# A minibinder against a LysR-family regulator, seen through its interface

## The starting design and how it sits

The target is a LysR family transcriptional regulator from Micromonospora, a member of a large class of bacterial DNA-binding proteins; the chain shown may be one domain of it.

Target sequence: MRLGLPPDGIDRHDESHYSDDCLVMTSQAEPVDIRGYQVNERELQAFVAVAEHGRMDMAARALGYSQPAVSYQIKCLEMTLGTKLFVRTSAGVTLTRSGALMLPSVQAVLTLMRGIKATTADLALAG

The binder is a 64-residue minibinder.

Starting design: SNITIYFFQFDKNGIPKYAVLEIDDKIIAIYDIRKLDTDYEIEQITDEEKYEKVKKEFERRINQ

Predicted complex (target, then binder):
């Protein structure tokens, strides 16, 4: 049941309870209603570059990183999100459906981080 | 800058229904999640009414 999800996220309650009440864990103690995962800008940059170039080596060249570093950043992001963002093809890689759906949001995040221009504060401040 | 992604409202198979992207404790985007076979489909919530409803559910859980 819990396959495919990275267990290594933030787990304040997941670790503290397992030894003592394992039977209760199945519904309340270990079923977390919400989980948070910290990601970093380099992982998002790698994602966008790979999506734009369609090849790991070209993305790595554009970013100034080695190909293993870019591949590792993608793997870390996929583990954090619990889903694959790319599939291999004969010509390189292409986005999964999840990857394609995420791409605009990641691009928006990177735009915000790049300038911190606060254009996204627009609607959050309407309240 | 801290970038955090939250997943919440897990179903019986452990699949979250929503994801929230935060930068420095500010919500930047909220996503609807669907599980397909071995992957997820993730779609940004752009409908304002749905966005506010899900945002309230997120905030309720974070304050727990």
């Amino acid at each position: 049941m819990r396959l495919g999800l990275p267990p290594d996220g933030i787990d304040r309650h997941d670790e503290s309870h397992y030894s003592d009440d394992c039977l209760v864990m199945t519904s309340q103690a270990e079923p977390v209603d919400i989980r948070g995962y910290q990601v970093n800008e380099r992982e998002l940059q790698a994602f966008v570059a790979v999506a734009e170039h369609g090849r790991m080596d070209m993305a790595a060249r554009a970013l100034g990183y080695s190909q293993p570093a870019v591949s590792y950043q993608i793997k870390c992001l996929e583990m954090t999100l619990g889903t694959k963002l790319f599939v291999r093809t004969s010509a390189g890689v292409t986005l999964t459906r999840s990857g394609a759906l995420m791409l605009p949001s990641v691009q928006a995040v990177l735009t915000l981080m790049r300038g911190i221009k606060a254009t996204t504060a627009d609607l959050a401040l309407a309240g | 800058s801290n970038i955090t992604i939250y997943f919440f409202q897990f179903d019986k198979n452990g699949i979250p229904k929503y994801a929230v992207l935060e930068i420095d404790d500010k919500i930047i985007a909220i996503y609807d999640i669907r599980k397909l076979d071995t992957d997820y489909e993730i779609e940004q919530i752009t409908d304002e009414e749905k966005y506010e409803k899900v945002k309230k559910e997120f905030e309720r859980r974070i304050n727990q």

The structures and the outcomes below are all computed, each outcome being a model's score of the interface, and no experiment has tested any of them. Whether any of these designs really binds is unknown.

The binder lays its first strand along the target strand running from Ile34 to Val39. Backbone hydrogen bonds pair binder Ile3 with target Val39, Ile5 with Tyr37, Phe7 with Arg35 and Gln9 with Asp33. Binder Phe8, Phe58 and Ile62 rest against target Ile34, and binder Phe10 lies over target Asp33 and Arg35. Binder Arg61 forms a salt bridge with target Asp33. On the other side, binder Ile3 reaches target Met113 and binder Leu21 meets target Val109, both on target helices.

## The fourth strand and the C-terminal helix

The first design changes Tyr40 to Phe, on the binder's fourth strand, where Tyr40 has no steady contact with the target. Tyr40 to Phe in the binder: predicted to be on par with the running best, which stays as it was. The pose shifts, and Phe40 only grazes target Pro104 and Gln107. The ring remains and only a hydroxyl goes, which probably matters little where contact is so slight.

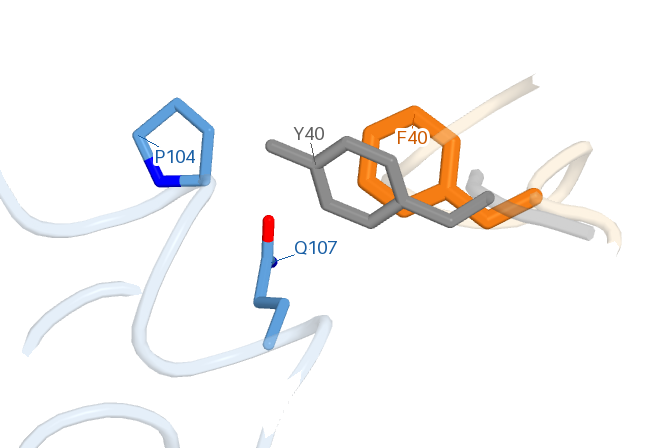
Tyr40 to Phe, with the old side chain in gray, the new one in orange and target Pro104 and Gln107 in blue. These views use one predicted model apiece and draw its polar contacts as dashes; the description keeps to bonds found in a majority of the models.

Next is Ile42 to Val, on the same strand. Ile42 also lacks a steady target contact. The predicted verdict on Ile42 to Val is unchanged binding, so the starting design remains the running best. Val42 makes no steady contact either; the swap trims one hydrophobic side chain to a slightly smaller one, a modest change in chemistry.

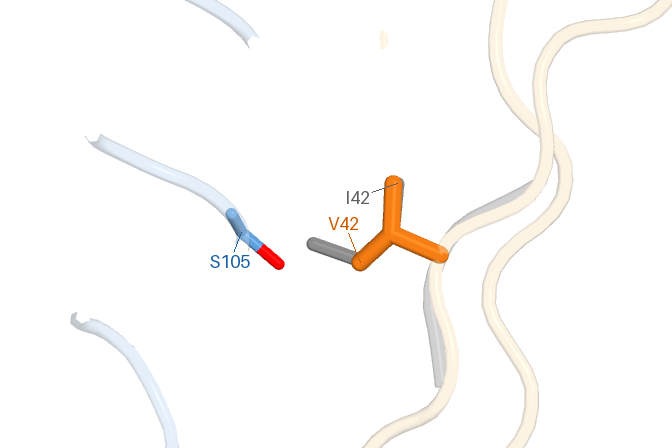
Ile42 to Val, shown with target Ser105.

The third design changes Arg61 to Lys in the C-terminal helix. Arg61 pairs with target Asp33 and lies against target Ile34. Checked in silico, Arg61 to Lys looks like a wash, and the change is not carried forward. Lys61 still touches both residues, though the salt bridge is no longer modelled. Keeping a positive charge beside the acidic Asp33 may be what makes the swap tolerable.

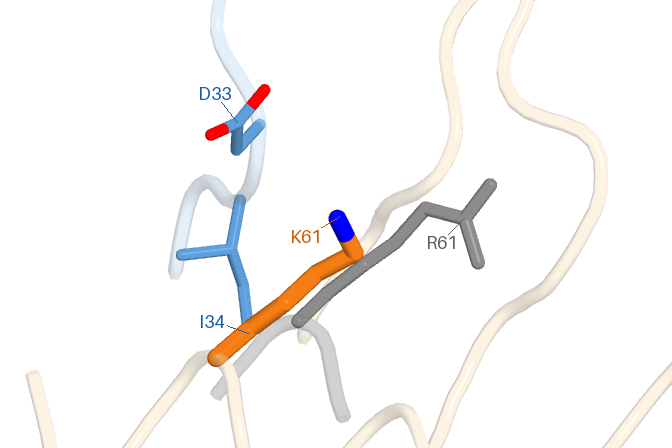
Arg61 to Lys beside target Asp33 and Ile34.

## Loops and strand ends at the margin

Asn13 to Gln comes next, in a binder loop with no steady hold on the target. When Asn13 to Gln is introduced into the running best, predicted binding to the target holds steady, and the running best is kept. The pose shifts, but Gln13 gains no steady contact. Both side chains are polar amides, so the chemistry hardly changes.

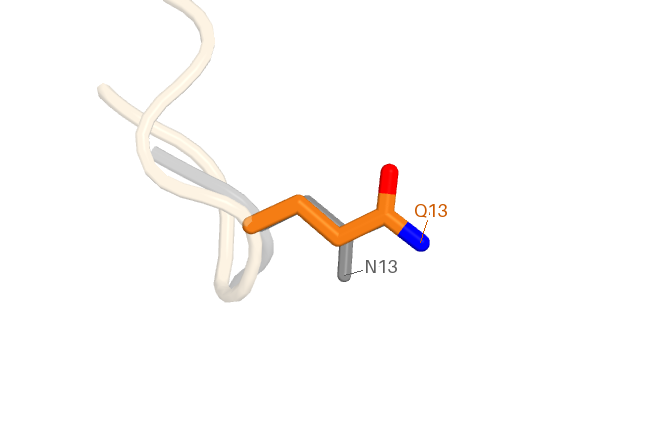
Asn13 to Gln, where no target residue is close enough to be drawn.

Asp39 to Tyr replaces a charged residue at the fourth strand with a large aromatic one. Asp39 has no steady target contact. The model suggests that Asp39 to Tyr does not affect recognition of the target; the running best is unchanged. Tyr39 finds no steady partner, so its added bulk probably has little to work on.

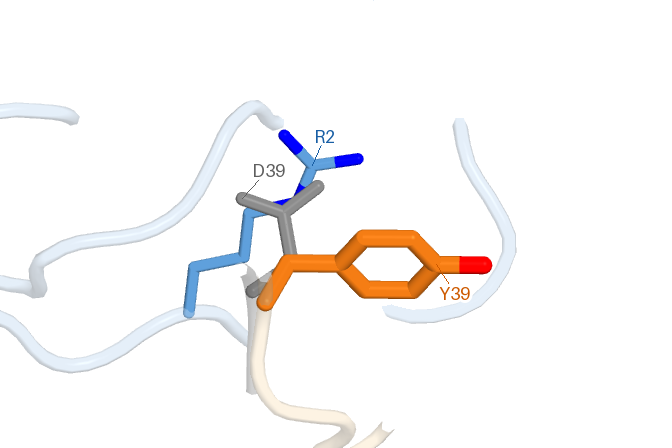
Asp39 to Tyr, with target Arg2 drawn nearby.

Asn2 to Gly removes a polar side chain just ahead of the first strand. Here Asn2 makes no steady contact. Asn2 to Gly in the binder: likely about level with the running best, which stands. The pose moves and Gly2 touches nothing steadily, which suggests that little was lost with the side chain.

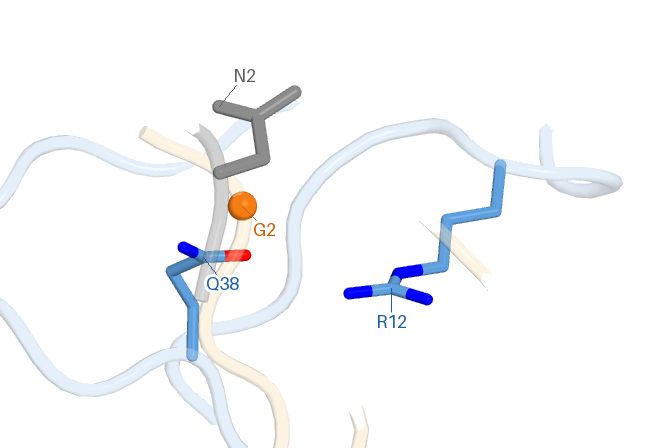
Asn2 to Gly, with target Arg12 and Gln38.

Asp39 to Asn returns to the position where Tyr was tried, this time removing the charge while nearly keeping the size. The predicted verdict on Asp39 to Asn is unchanged binding, and again nothing is carried forward. Asn39, like Asp39 and Tyr39, has no steady target contact, so the site appears indifferent to charge and bulk alike in this background.

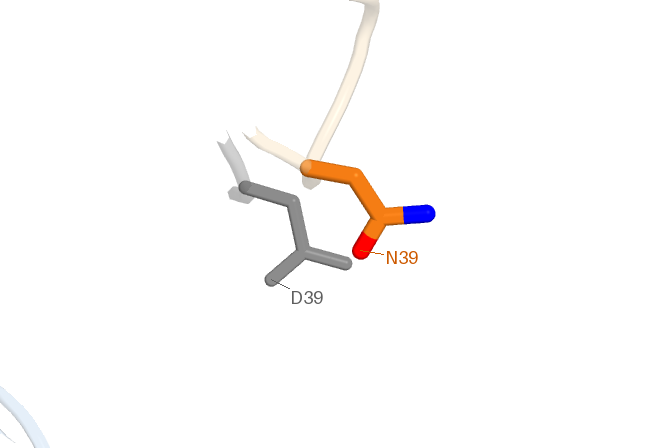
Asp39 to Asn, where no target residue is close enough to be drawn.

## Along the first strand

Phe8 to Ser swaps a large aromatic side chain for a small polar one. Phe8 lies against target Ile34. Checked in silico, Phe8 to Ser looks like a downgrade, and the running best keeps its Phe. The model settles on no trustworthy arrangement, so new contacts cannot be read. The likely reason is that Ser offers Ile34 little hydrophobic surface.

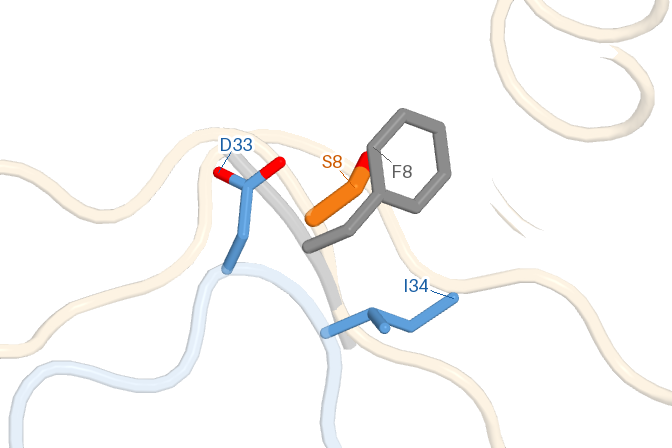
Phe8 to Ser, laid onto the earlier pose, with target Asp33 and Ile34.

Ile3 to Phe enlarges a side chain near the start of the strand. Ile3 touches target Val39, Asn40, Glu41 and Met113, and its backbone pairs with Val39. When Ile3 to Phe is introduced into the running best, predicted binding to the target declines; the change is dropped. The predicted pose is again too uncertain to read. Phe's bulk may be hard to fit among so many neighbors.

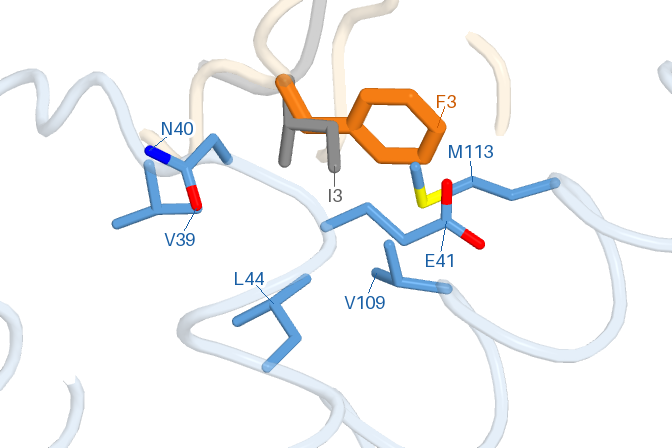
Ile3 to Phe among target Val39, Asn40, Glu41, Leu44, Val109 and Met113.

Phe7 to Tyr adds one hydroxyl. Phe7 lies against target Tyr37, while its backbone pairs with Arg35. The model suggests that Phe7 to Tyr enhances recognition of the target, and this design becomes the running best. Tyr7 keeps both earlier contacts and adds packing and a hydrogen bond to target Ser105. Elsewhere, binder Leu21 reaches target Leu112 and binder Tyr31 reaches target Ala108. The hydroxyl's new polar partner is the likely source of the gain.

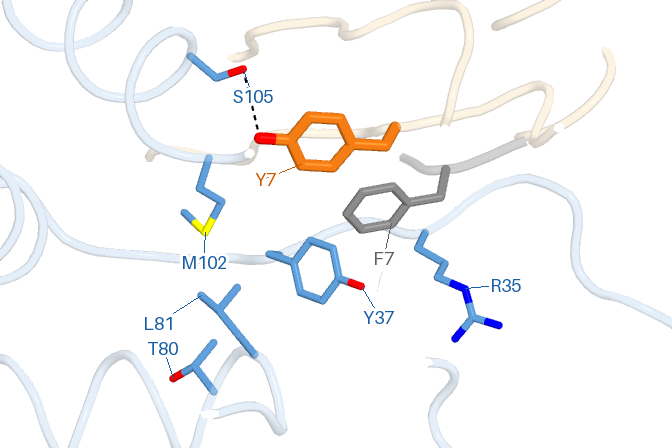
Phe7 to Tyr, with target Arg35, Tyr37, Thr80, Leu81, Met102 and Ser105.

## The turn before the fourth strand, and the loop at Asn13

With Tyr7 in place, Thr38 to Asn alters the loop leading into the fourth strand. Thr38 has no steady target contact. Thr38 to Asn in the binder: likely a far better binder than the running best, whose place it takes. Asn38 does not hold the target either, but the pose shifts. Binder Ile3 now meets target Val109, Tyr7 meets Met102 and Pro16 meets Leu101, while Ile28 leaves Ile116 and Ile42 leaves Ser105. The benefit seems indirect, and the contacts do not show how Asn brings it about.

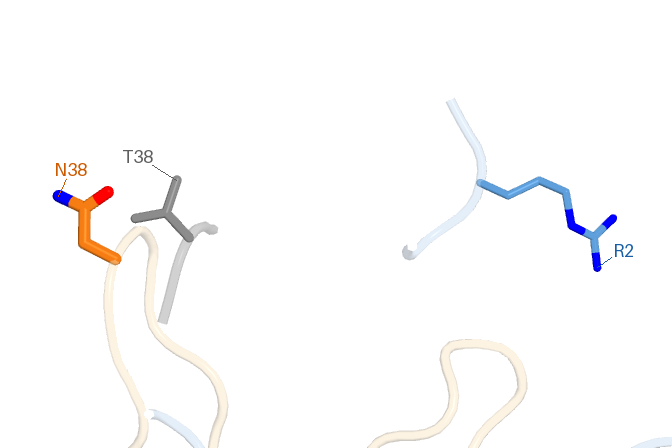
Thr38 to Asn, with target Arg2 drawn.

Gln44 to Glu puts a negative charge on the fourth strand, at a residue without steady target contact. The predicted verdict on Gln44 to Glu is greatly reduced binding, and Gln44 stays. Glu44 makes no steady contact, yet binder Tyr7 loses target Met102 and its hydrogen bond to Ser105. The added charge is the obvious difference, but the contacts do not explain how it reaches Tyr7.

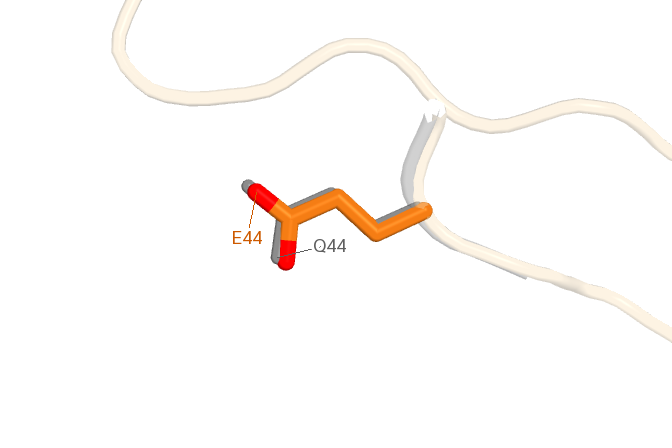
Gln44 to Glu, where no target residue is close enough to be drawn.

Asn13 to Met puts a hydrophobic side chain in the loop where Gln was tried earlier. Asn13 still has no steady contact. Checked in silico, Asn13 to Met looks like a severe downgrade, and the running best holds. Met13 gains nothing steady, while binder Asn2 loses its hydrogen bond to target Gln38 and Tyr7 loses Met102. Loss of a polar side chain may be to blame, though the contacts do not show a direct route.

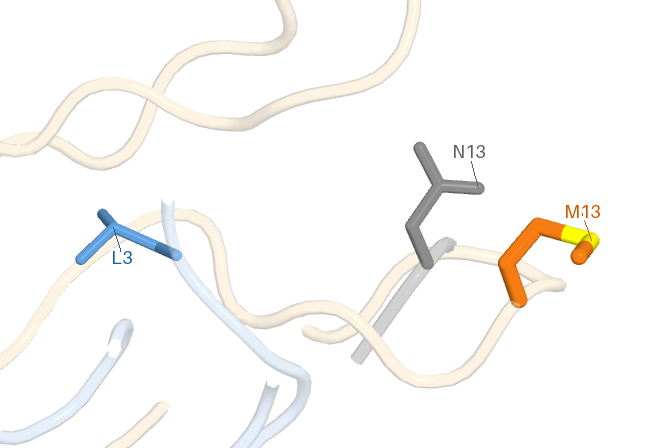
Asn13 to Met, with target Leu3.

Asn13 to Ala cuts the same side chain short. When Asn13 to Ala is introduced into the running best, predicted binding to the target declines sharply, and Asn13 is retained. Ala13 gains a hydrogen bond from its backbone to target Arg97, and binder Ile42 regains Ser105, but Ile3 loses Val109 and Tyr7 loses Met102. Like Met, Ala lacks the polar group that Asn and Gln share, a plausible common thread.

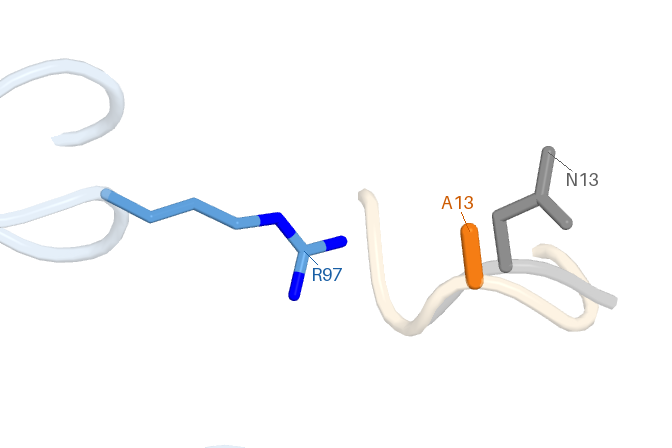
Asn13 to Ala, with target Arg97.

## The aromatic core and the strand's leading edge

Phe10 to Ile replaces an aromatic side chain just past the first strand. Phe10 covers target Asp33, Ile34 and Arg35, and its backbone hydrogen-bonds to Asp33. The model suggests that Phe10 to Ile strongly hinders recognition of the target; Phe10 stays. No dependable pose emerges. The loss of the broad aromatic face is a reasonable suspect.

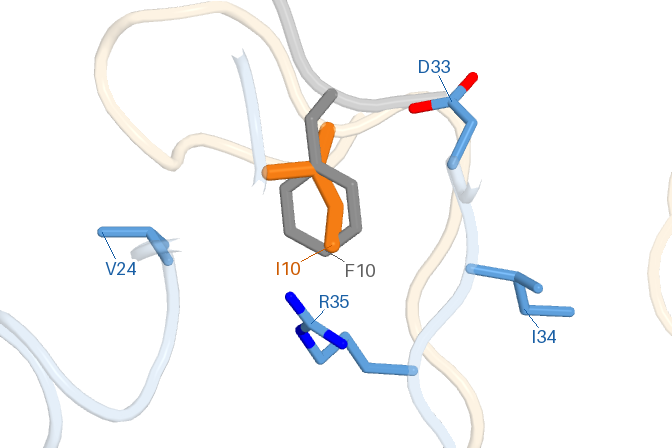
Phe10 to Ile, laid onto the earlier pose, with target Val24, Asp33, Ile34 and Arg35.

Tyr7 to Phe takes the hydroxyl off again, now with Asn38 present. Tyr7 touches target Tyr37, Met102 and Ser105, with a hydrogen bond to Ser105. Tyr7 to Phe in the binder: likely a far poorer binder than the running best, which keeps Tyr7. Phe7 holds its backbone pairing with Arg35 and its contact with Tyr37, but loses Met102 and Ser105. The pose shifts, and binder Ile3 and Ile5 leave Val109 as Pro16 leaves Leu101. Losing the hydroxyl's polar partner probably contributes.

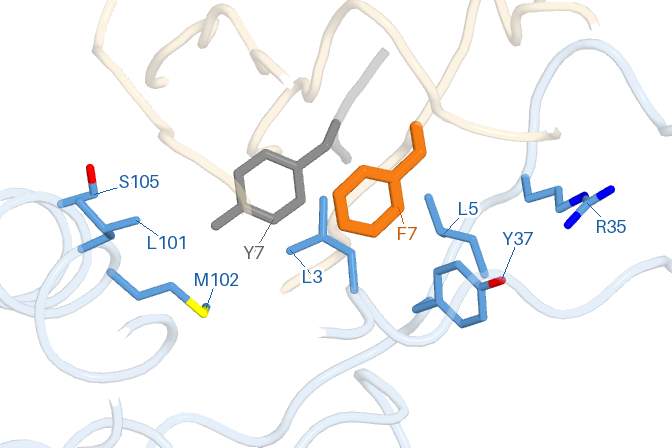
Tyr7 to Phe, with target Leu3, Leu5, Arg35, Tyr37, Leu101, Met102 and Ser105.

Asn2 to Thr revisits the residue ahead of the strand, where Asn2 now hydrogen-bonds to target Gln38. The predicted verdict on Asn2 to Thr is greatly reduced binding, and Asn2 is kept. Thr2 still touches Gln38, but without the hydrogen bond, and binder Ile3 loses Val109. The missing polar link is a likely part of the cost; Gly was neutral earlier, when Asn2 had no such link to lose.

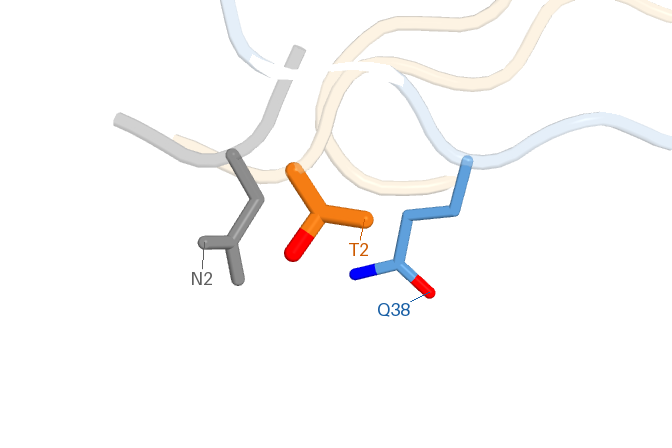
Asn2 to Thr beside target Gln38.

## Where the fourth strand and Tyr7 meet the target helix

Ile42 to Val returns in the new background, where Ile42 now rests on target Pro104. Checked in silico, Ile42 to Val looks like a binder upgrade, and it joins Tyr7 and Asn38 in the running best. Val42 touches both Pro104 and Ser105. Binder Ile3 gains Asn40, yet Ile3 and Ile5 lose Val109 and Tyr7 loses Met102. The smaller hydrophobic side chain may suit this spot better, but so mixed a set of contacts does not settle it.

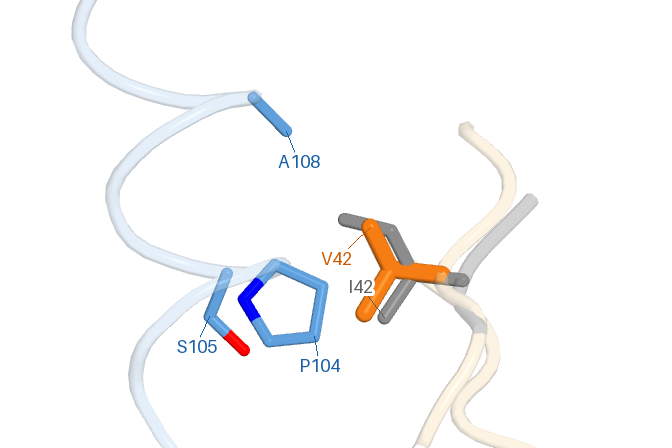
Ile42 to Val, with target Pro104, Ser105 and Ala108.

Tyr7 to Ile removes both ring and hydroxyl. Tyr7 contacts target Tyr37 and Ser105, including the hydrogen bond to Ser105. When Tyr7 to Ile is introduced into the running best, predicted binding to the target declines steeply, and Tyr7 stays. Ile7 keeps the backbone pairing with Arg35 and touches Tyr37, but Ser105 is lost. The pose shifts: binder Ile3 gains Leu44 and Ile23 gains Met113, while Thr4 leaves Tyr37, Pro16 leaves Leu101 and Tyr31 leaves Ala108. As with Phe, the absent hydroxyl fits the result.

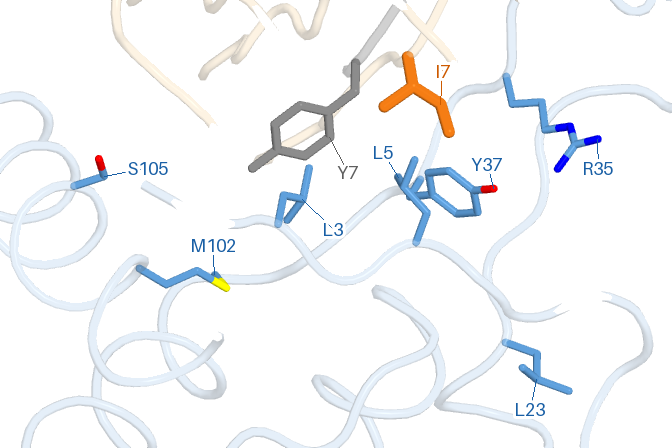
Tyr7 to Ile, with target Leu3, Leu5, Leu23, Arg35, Tyr37, Met102 and Ser105.

## The design that stands at the end

The best design carries Phe7 to Tyr, Thr38 to Asn and Ile42 to Val, and is predicted to be far better than the start.

Final design: SNITIYYFQFDKNGIPKYAVLEIDDKIIAIYDIRKLDNDYEVEQITDEEKYEKVKKEFERRINQ

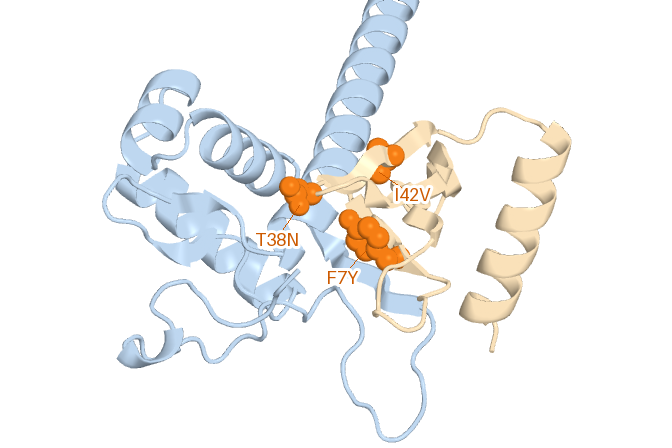
The whole final complex, with the target in pale blue, the binder in pale orange and the side chains that differ from the start as orange spheres.

## What this target wants from a binder

The predictions favor a strand laid along target residues 33 to 39, with side chains that also reach the neighboring helix. Position 7 wants Tyr: Phe and Ile both keep the backbone pairing, but neither reaches Ser105. Positions 8 and 10 favor large aromatics over Ile34 and its neighbors; Ser at 8 and Ile at 10 are the only replacements tested. Position 3 favors Ile over Phe, and position 61 a positive charge facing Asp33, with Arg and Lys about equal.

Other preferences depend on background. Val at 42 helps only once Tyr7 and Asn38 are present, and Asn2 appears to matter once it bonds to Gln38. Asn38 helps without touching the target, for reasons the contacts leave open. At position 13, keep a polar amide and avoid Met or Ala, remembering that Gln was tested only in the starting design. Avoid a negative charge at 44. Finally, do not judge a design by one lost contact: Tyr7 loses Met102 in several poorer designs, but also in the improved one with Val42.